# Shaping a minibinder against a Pseudomonas tremae integrase

The target is an integrase from Pseudomonas tremae, possibly just one domain of it.

Target sequence: MRTVAPSALDVMIALHACDIATDYAIHMGIRSGASIIMCSPCCHKQIRQQIQSPALLKPMLQYGLHMGQQAEMVTDSLRALLLEACGYETKVFEFISLEHTNKNKMILAVKCAEPVNPDLLIARIQELKTFYGISEQCLETLLRADGFIG

Starting minibinder: MIVEELLPIIEEAKSREELIERLLAYASGFPHPAAIVGLRHNGEIVFYYYDDDGRRIREEVVVRR

Predicted starting complex, target first:
Amino acid sequence: MRTVAPSALDVMIALHACDIATDYAIHMGIRSGASIIMCSPCCHKQIRQQIQSPALLKPMLQYGLHMGQQAEMVTDSLRALLLEACGYETKVFEFISLEHTNKNKMILAVKCAEPVNPDLLIARIQELKTFYGISEQCLETLLRADGFIG
Amino acid sequence: MIVEELLPIIEEAKSREELIERLLAYASGFPHPAAIVGLRHNGEIVFYYYDDDGRRIREEVVVRR
């Protein structure tokens, strides 16, 4: 019965989770009261399929690599803002491992003693979604369904 | 193997800051395939398995040493 809240978590770690699986893991961490949420997302298909960039950016985005980097930045920024709206302080960064493994991008979220006003963060989330023509981001959908955000 | 790598980190960390740092170092070098892991307050390590559309399929609890 996974609709019933599980035992409380201290830490949730999601590594190389495919697309929206990252969002489900983050949501579970939030719902379970995790004080530390740590993820290294693998791909960003949900947002990439929705993004409509302004024509001004066409010269930059004509390359598939840059389109993918934009989707990554937008997706992970939305995830970080949503985590902040839920009372976490976030960092997004890269590590270079000694073994040179790929997938070094990390989102670290730590429960914050003095969280930012959620209303301001929700407004920023909506502005970013409107700018890029994004209608749905999985973590946001899960949080609204559970009432963690309005 | 993941349990064997995580247990020393959890047991040896002397502060929350050290725990975060060591977990980040572990995660930055993490090999494939994907892993979704919960650390419970009671010391249990939980693995979560998701299908390709991101829906959770099952969880597996590993008892802490």

The site includes the target's D10–L15 strand and flanking loops, a helix bearing Y24 and M28, and further strands bearing I36, M38, F93 and F95. All structures and binding outcomes here come from computation, and none has been measured.

## Round 1: S28A, I36L, Y50W, G54S

In the starting binder, S28 touches target F95, I36 meets target A14, A17 and A25, Y50 rests against target Y24, and G54 grazes that helix. Is this variant a stronger binder?

Prediction: Yes, far stronger, and it becomes the best design so far.

W50 spans target I20, A21 and Y24, and binder I57 joins in against that helix. A28 still meets target F95, L36 keeps only target A14, and S54 has no stable contact. The broader indole plausibly helps, though no substitution is isolated.

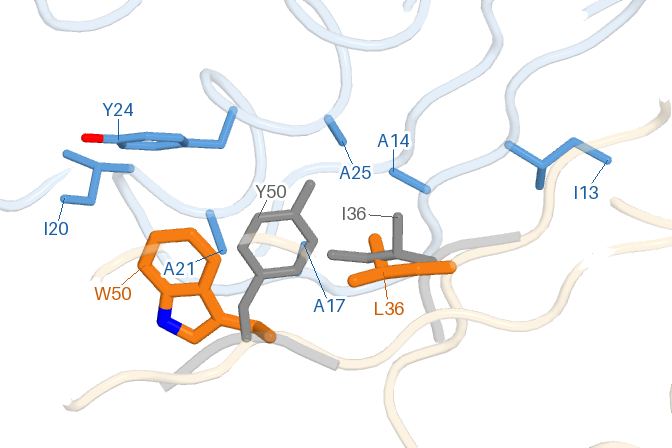
I36L and Y50W near target A14, I20, A21 and Y24, with old side chains gray, new ones orange and target residues blue. Throughout, dashed lines are the polar contacts of just the one model drawn; some don't hold up in repeat predictions, and the text doesn't count them.

## Round 2: R40N, Y48F

Binder R40 brushes target S7–D10, while second-strand Y48 lies against target M12 and M28. True or false: these substitutions would cost binding.

Prediction: True, much is lost, and both are dropped.

The complex can no longer be modelled with confidence, so contacts cannot show whether the shorter side chain or the missing hydroxyl matters.

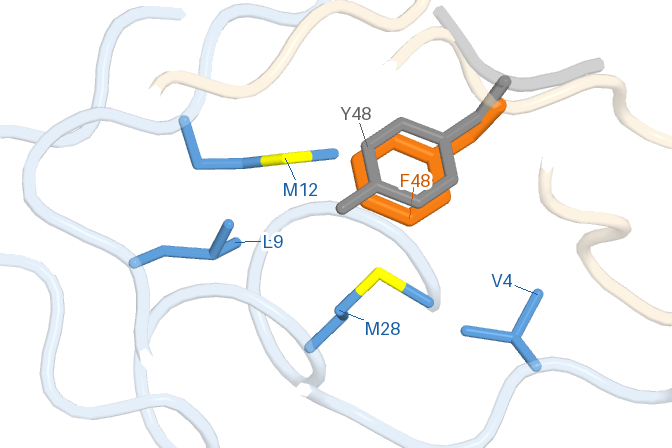
Y48F with target L9, M12 and M28.

## Round 3: R16Y, F30N, L39F, H41K

Binder R16 forms a salt bridge with target D10, and F30 skims target H100. Binder L39 pairs with target D10 and V11, and H41 contacts target A8–D10. Is binding gained or reduced?

Prediction: Neither; it is about the same, and the round 1 design stays.

Y16 trades the bridge for contact with target V11, while K41 forms its own bridge to target D10. F39 adds target I13, and N30 grazes target H16. Gains and losses may cancel.

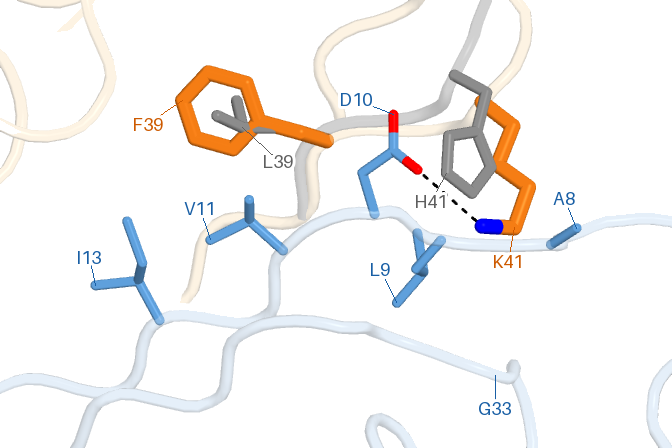
L39F and H41K along target A8–V11 and I13.

## Round 4: A35L

A35, on the binder's first strand, hydrogen-bonds to target L15 through its backbone. How would leucine change the interaction?

Prediction: It would strengthen it, so A35L is kept.

The backbone bond remains, and the longer side chain now lies against target L15, probably burying greasy surface that alanine covered poorly.

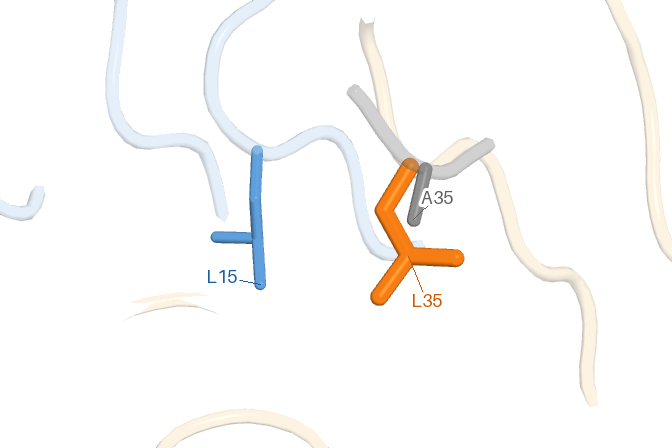
A35L beside target L15.

## Round 5: V37A

Further along the binder strand, V37 shares a backbone hydrogen bond with target I13. Is the V37A variant a stronger binder?

Prediction: No, weaker, so valine stays.

The bond survives, but binder I20 shifts away from target V11 and I13. Alanine is smaller and less suited to strands, so it may support the pairing less well.

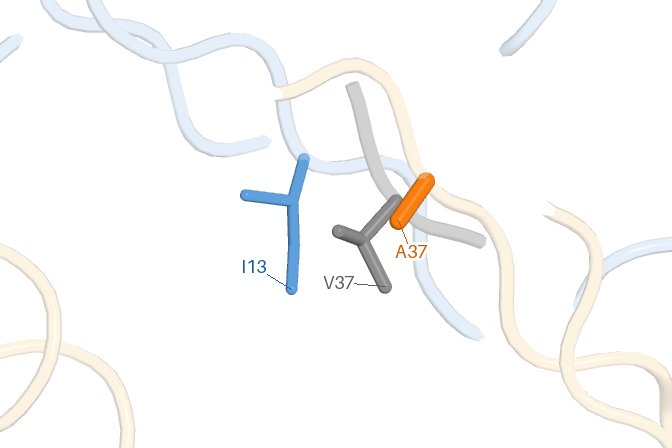
V37A beside target I13.

## Round 6: R16Y, V37H

Binder R16, on the second helix, meets target D10 and V11, while V37 pairs with target I13. True or false: this pair would cost binding.

Prediction: True, a great deal, and the pair is discarded.

Y16 loses the salt bridge and only brushes target V11; H37 keeps the backbone bond. A polar ring may fit poorly here, but round 3's K41 is also absent as a substitute bridge, so the cause is unresolved.

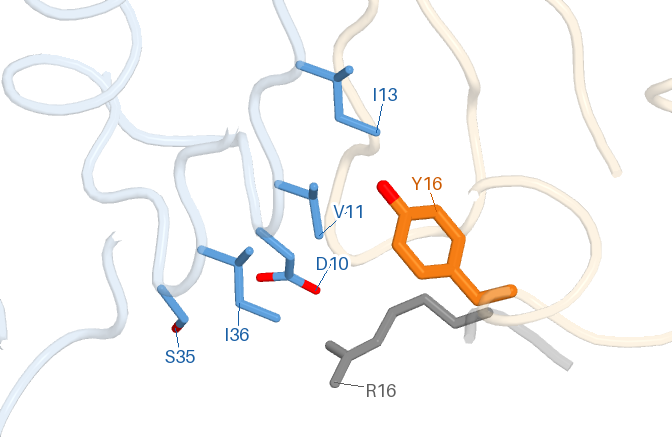
R16Y near target D10, V11, S35 and I36.

## Round 7: L39E

Binder L39 bonds to the backbone of target D10 and V11 and leans on the valine. Is binding gained or reduced with glutamate?

Prediction: Reduced, so leucine remains.

E39 preserves those contacts. The likely cost is placing a negative charge against hydrophobic target V11 and near acidic D10.

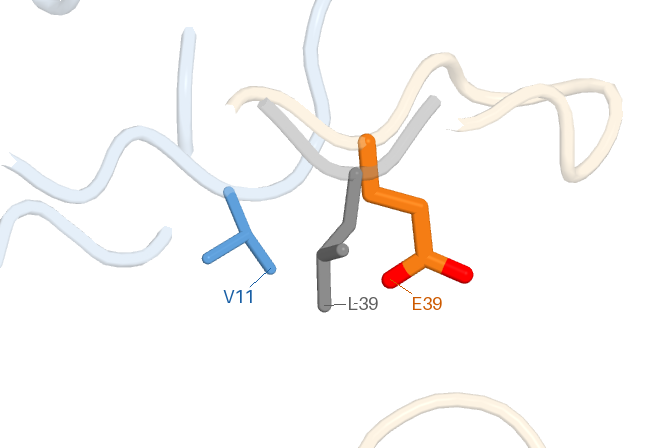
L39E beside target V11.

## Round 8: I20V, V37A, L39Y, I57L

Binder I20 touches target V11, I13 and M38, V37 and L39 pair with the target strand, and I57 covers target Y24, A25 and M28. How would these substitutions change the interaction?

Prediction: They would weaken it greatly, and none is kept.

V20 moves to target I36 and L108, and binder R16 loses its salt bridge. The other substituted positions keep their partners. V37A, unfavorable alone, probably contributes.

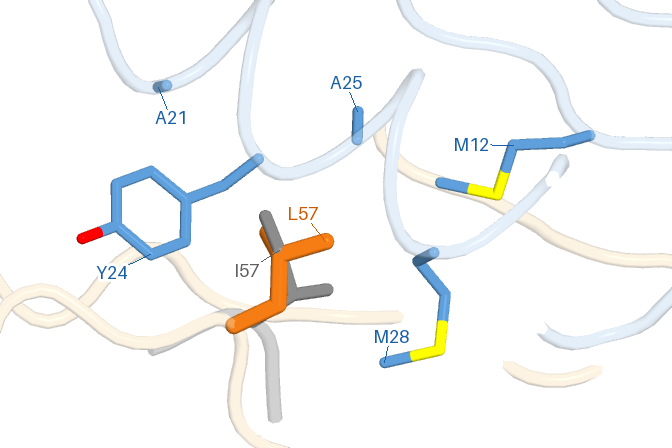
I57L against target Y24, A25 and M28.

## Round 9: A28E, V37I

On the binder's second helix, A28 touches target F95 and S97; on its strand, V37 pairs with target I13. Is this variant a stronger binder?

Prediction: No, weaker, so the round 4 design stands.

E28 lies against target L15 and F95, and I37 keeps the backbone bond. That oily patch may disfavor a carboxylate, though isoleucine's extra bulk could also matter.

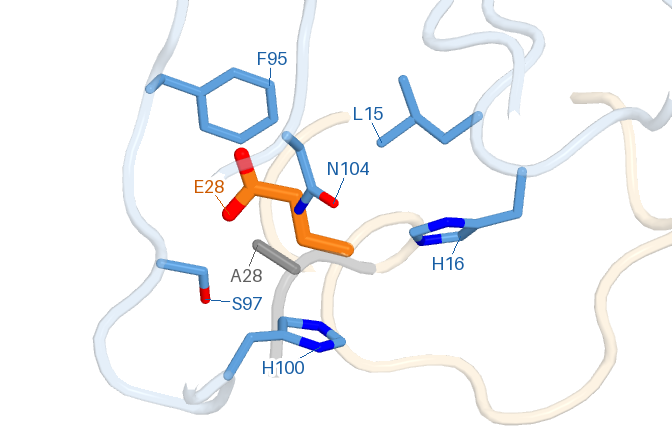
A28E near target L15, F95 and S97.

## Round 10: H41L

Binder loop residue H41 touches target A8 and D10 and hydrogen-bonds to the backbone of target L9. True or false: leucine would cost binding.

Prediction: False; binding is gained, and H41L carries forward.

L41 keeps both touches and bonds backbone to backbone with target A8 instead. Leucine may be easier to bury here. K41 made the same bond in round 3 without a net gain, so the bond may not be the explanation.

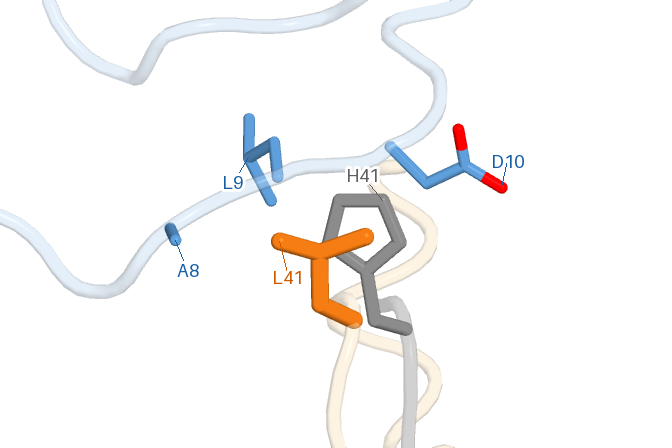
H41L beside target A8, L9 and D10.

## Round 11: L19M, L36W

Binder L19 grazes target I36, and binder L36 rests on target A14. Is binding gained or reduced with these substitutions?

Prediction: Sharply reduced, and both are dropped.

M19 remains peripheral. W36 reaches target A14, A17, A21 and A25, but binder W50 loses target I20 and binder I57 loses target A25. The bulky ring may crowd its neighbors, although it is not tested alone.

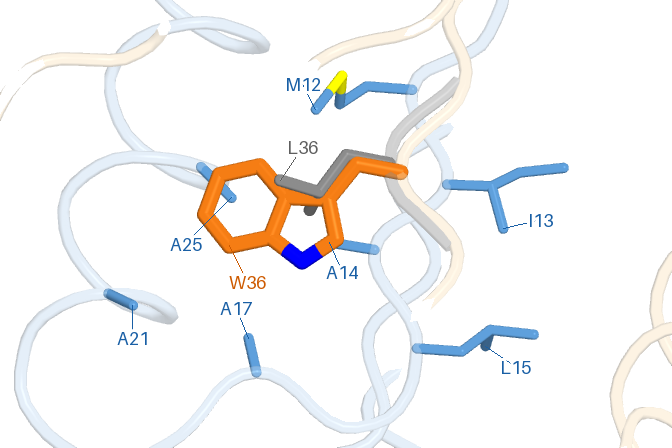
L36W among target A14, A17, A21 and A25.

## Round 12: P31D

P31 sits in a binder loop with no lasting target contact. How would aspartate change the interaction?

Prediction: It would weaken it, so proline stays.

D31 comes near target E99, another negative charge. Repulsion, the loss of proline's rigidity, or both could be responsible.

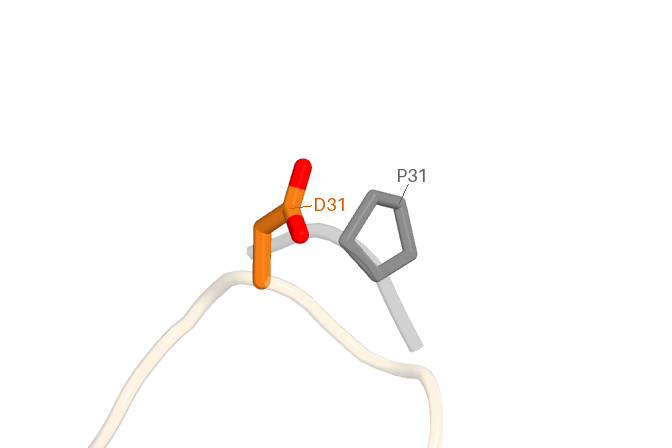
P31D, with the old binder overlaid on the new pose and no target residue close enough to draw.

## Round 13: I57P

I57, on the binder's third strand, covers target Y24, A25 and M28. Is the I57P variant a stronger binder?

Prediction: No, roughly equivalent, and I57 is retained.

P57 still meets target Y24 and M28. Proline often disrupts strands, but its nonpolar ring seems adequate here.

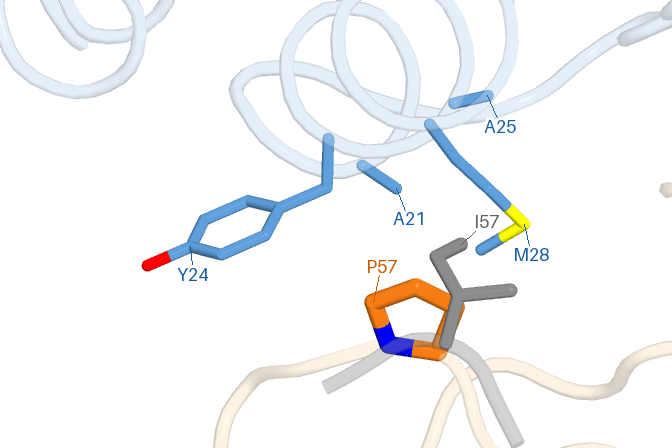
I57P beside target Y24, A25 and M28.

## Round 14: Y26F, L36I

Binder Y26, on the second helix, has no persistent target contact, and L36 touches target A14. True or false: these substitutions would cost binding.

Prediction: False; binding improves, giving a new best design so far.

F26 brushes target L15, and the restored I36 meets target A25. Binder R40 and L41 gain hydrogen bonds to target A8 and D10, respectively, while R16's salt bridge disappears. The strand may settle better, but this round cannot divide the credit.

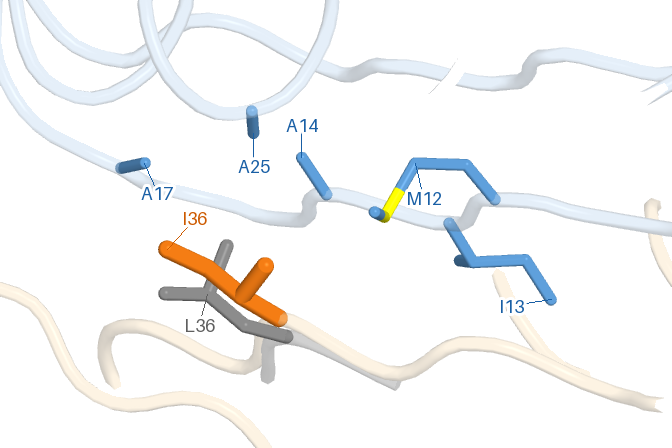
L36I near target A14 and A25.

## Round 15: L23M

From the same binder helix, L23 nestles against target V11, I13 and M38. Is binding gained or reduced with methionine?

Prediction: Greatly reduced, so L23 is kept.

M23 loses target V11, and the new bonds from binder R40 and L41 vanish, although R16's bridge returns. Branched leucine probably fills this space better than flexible methionine.

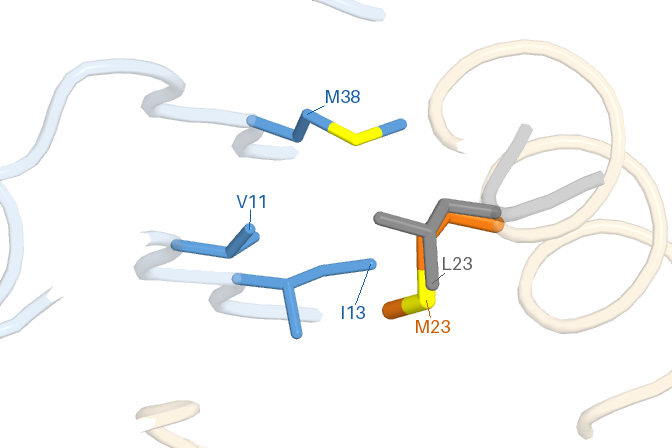
L23M with target V11, I13 and M38.

## Round 16: F26Y

Binder F26 lightly touches target L15. How would restoring tyrosine change the interaction?

Prediction: It would weaken it, so phenylalanine stays.

Y26 makes no stable target contact, and binder I36 loses target A25. This reversal isolates a predicted benefit of F26, perhaps because a hydroxyl sits poorly in nonpolar surroundings.

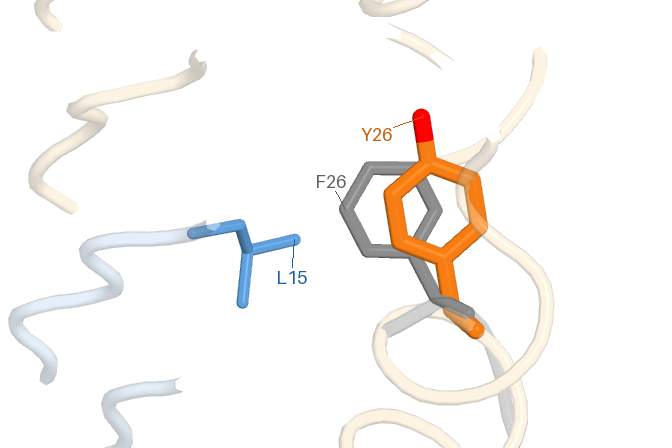
F26Y beside target L15.

## What this target wants

The best design overall comes from round 14 and carries Y26F, S28A, A35L, H41L, Y50W and G54S. It is predicted to bind far better than the start, with a confidently modelled interface.

Final sequence: MIVEELLPIIEEAKSREELIERLLAFAAGFPHPALIVGLRLNGEIVFYYWDDDSRRIREEVVVRR

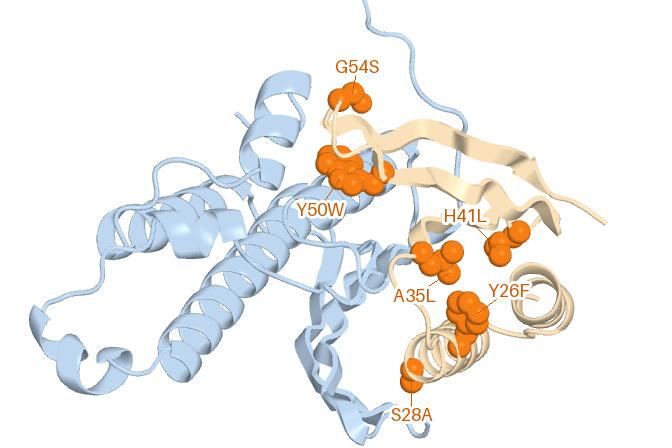
The final complex, with the target pale blue, the binder pale orange and side chains that differ from the start as orange spheres.

The predictions favor a binder strand paired with target D10–L15 and lined with moderately sized hydrophobic residues: L35, V37 and L39, with L41 just beyond. On the binder helix, they favor L23 against target V11, I13 and M38, and F26 near target L15. Binder I20, L24 and small A28 complete that nonpolar face. Binder I36, W50 and I57 cover the target helix around Y24, with Y48 against target M28; position 57 also tolerates proline.

The predictions disfavor acids at binder positions 31 and 39, alanine at 37, methionine at 23 and tyrosine at 26. With less certainty, because they appear only in combinations, they also argue against E28, W36, H37 and replacing R40 and Y48 together. Overall, they favor a snug hydrophobic fit over the salt bridge to target D10, which the final design lacks.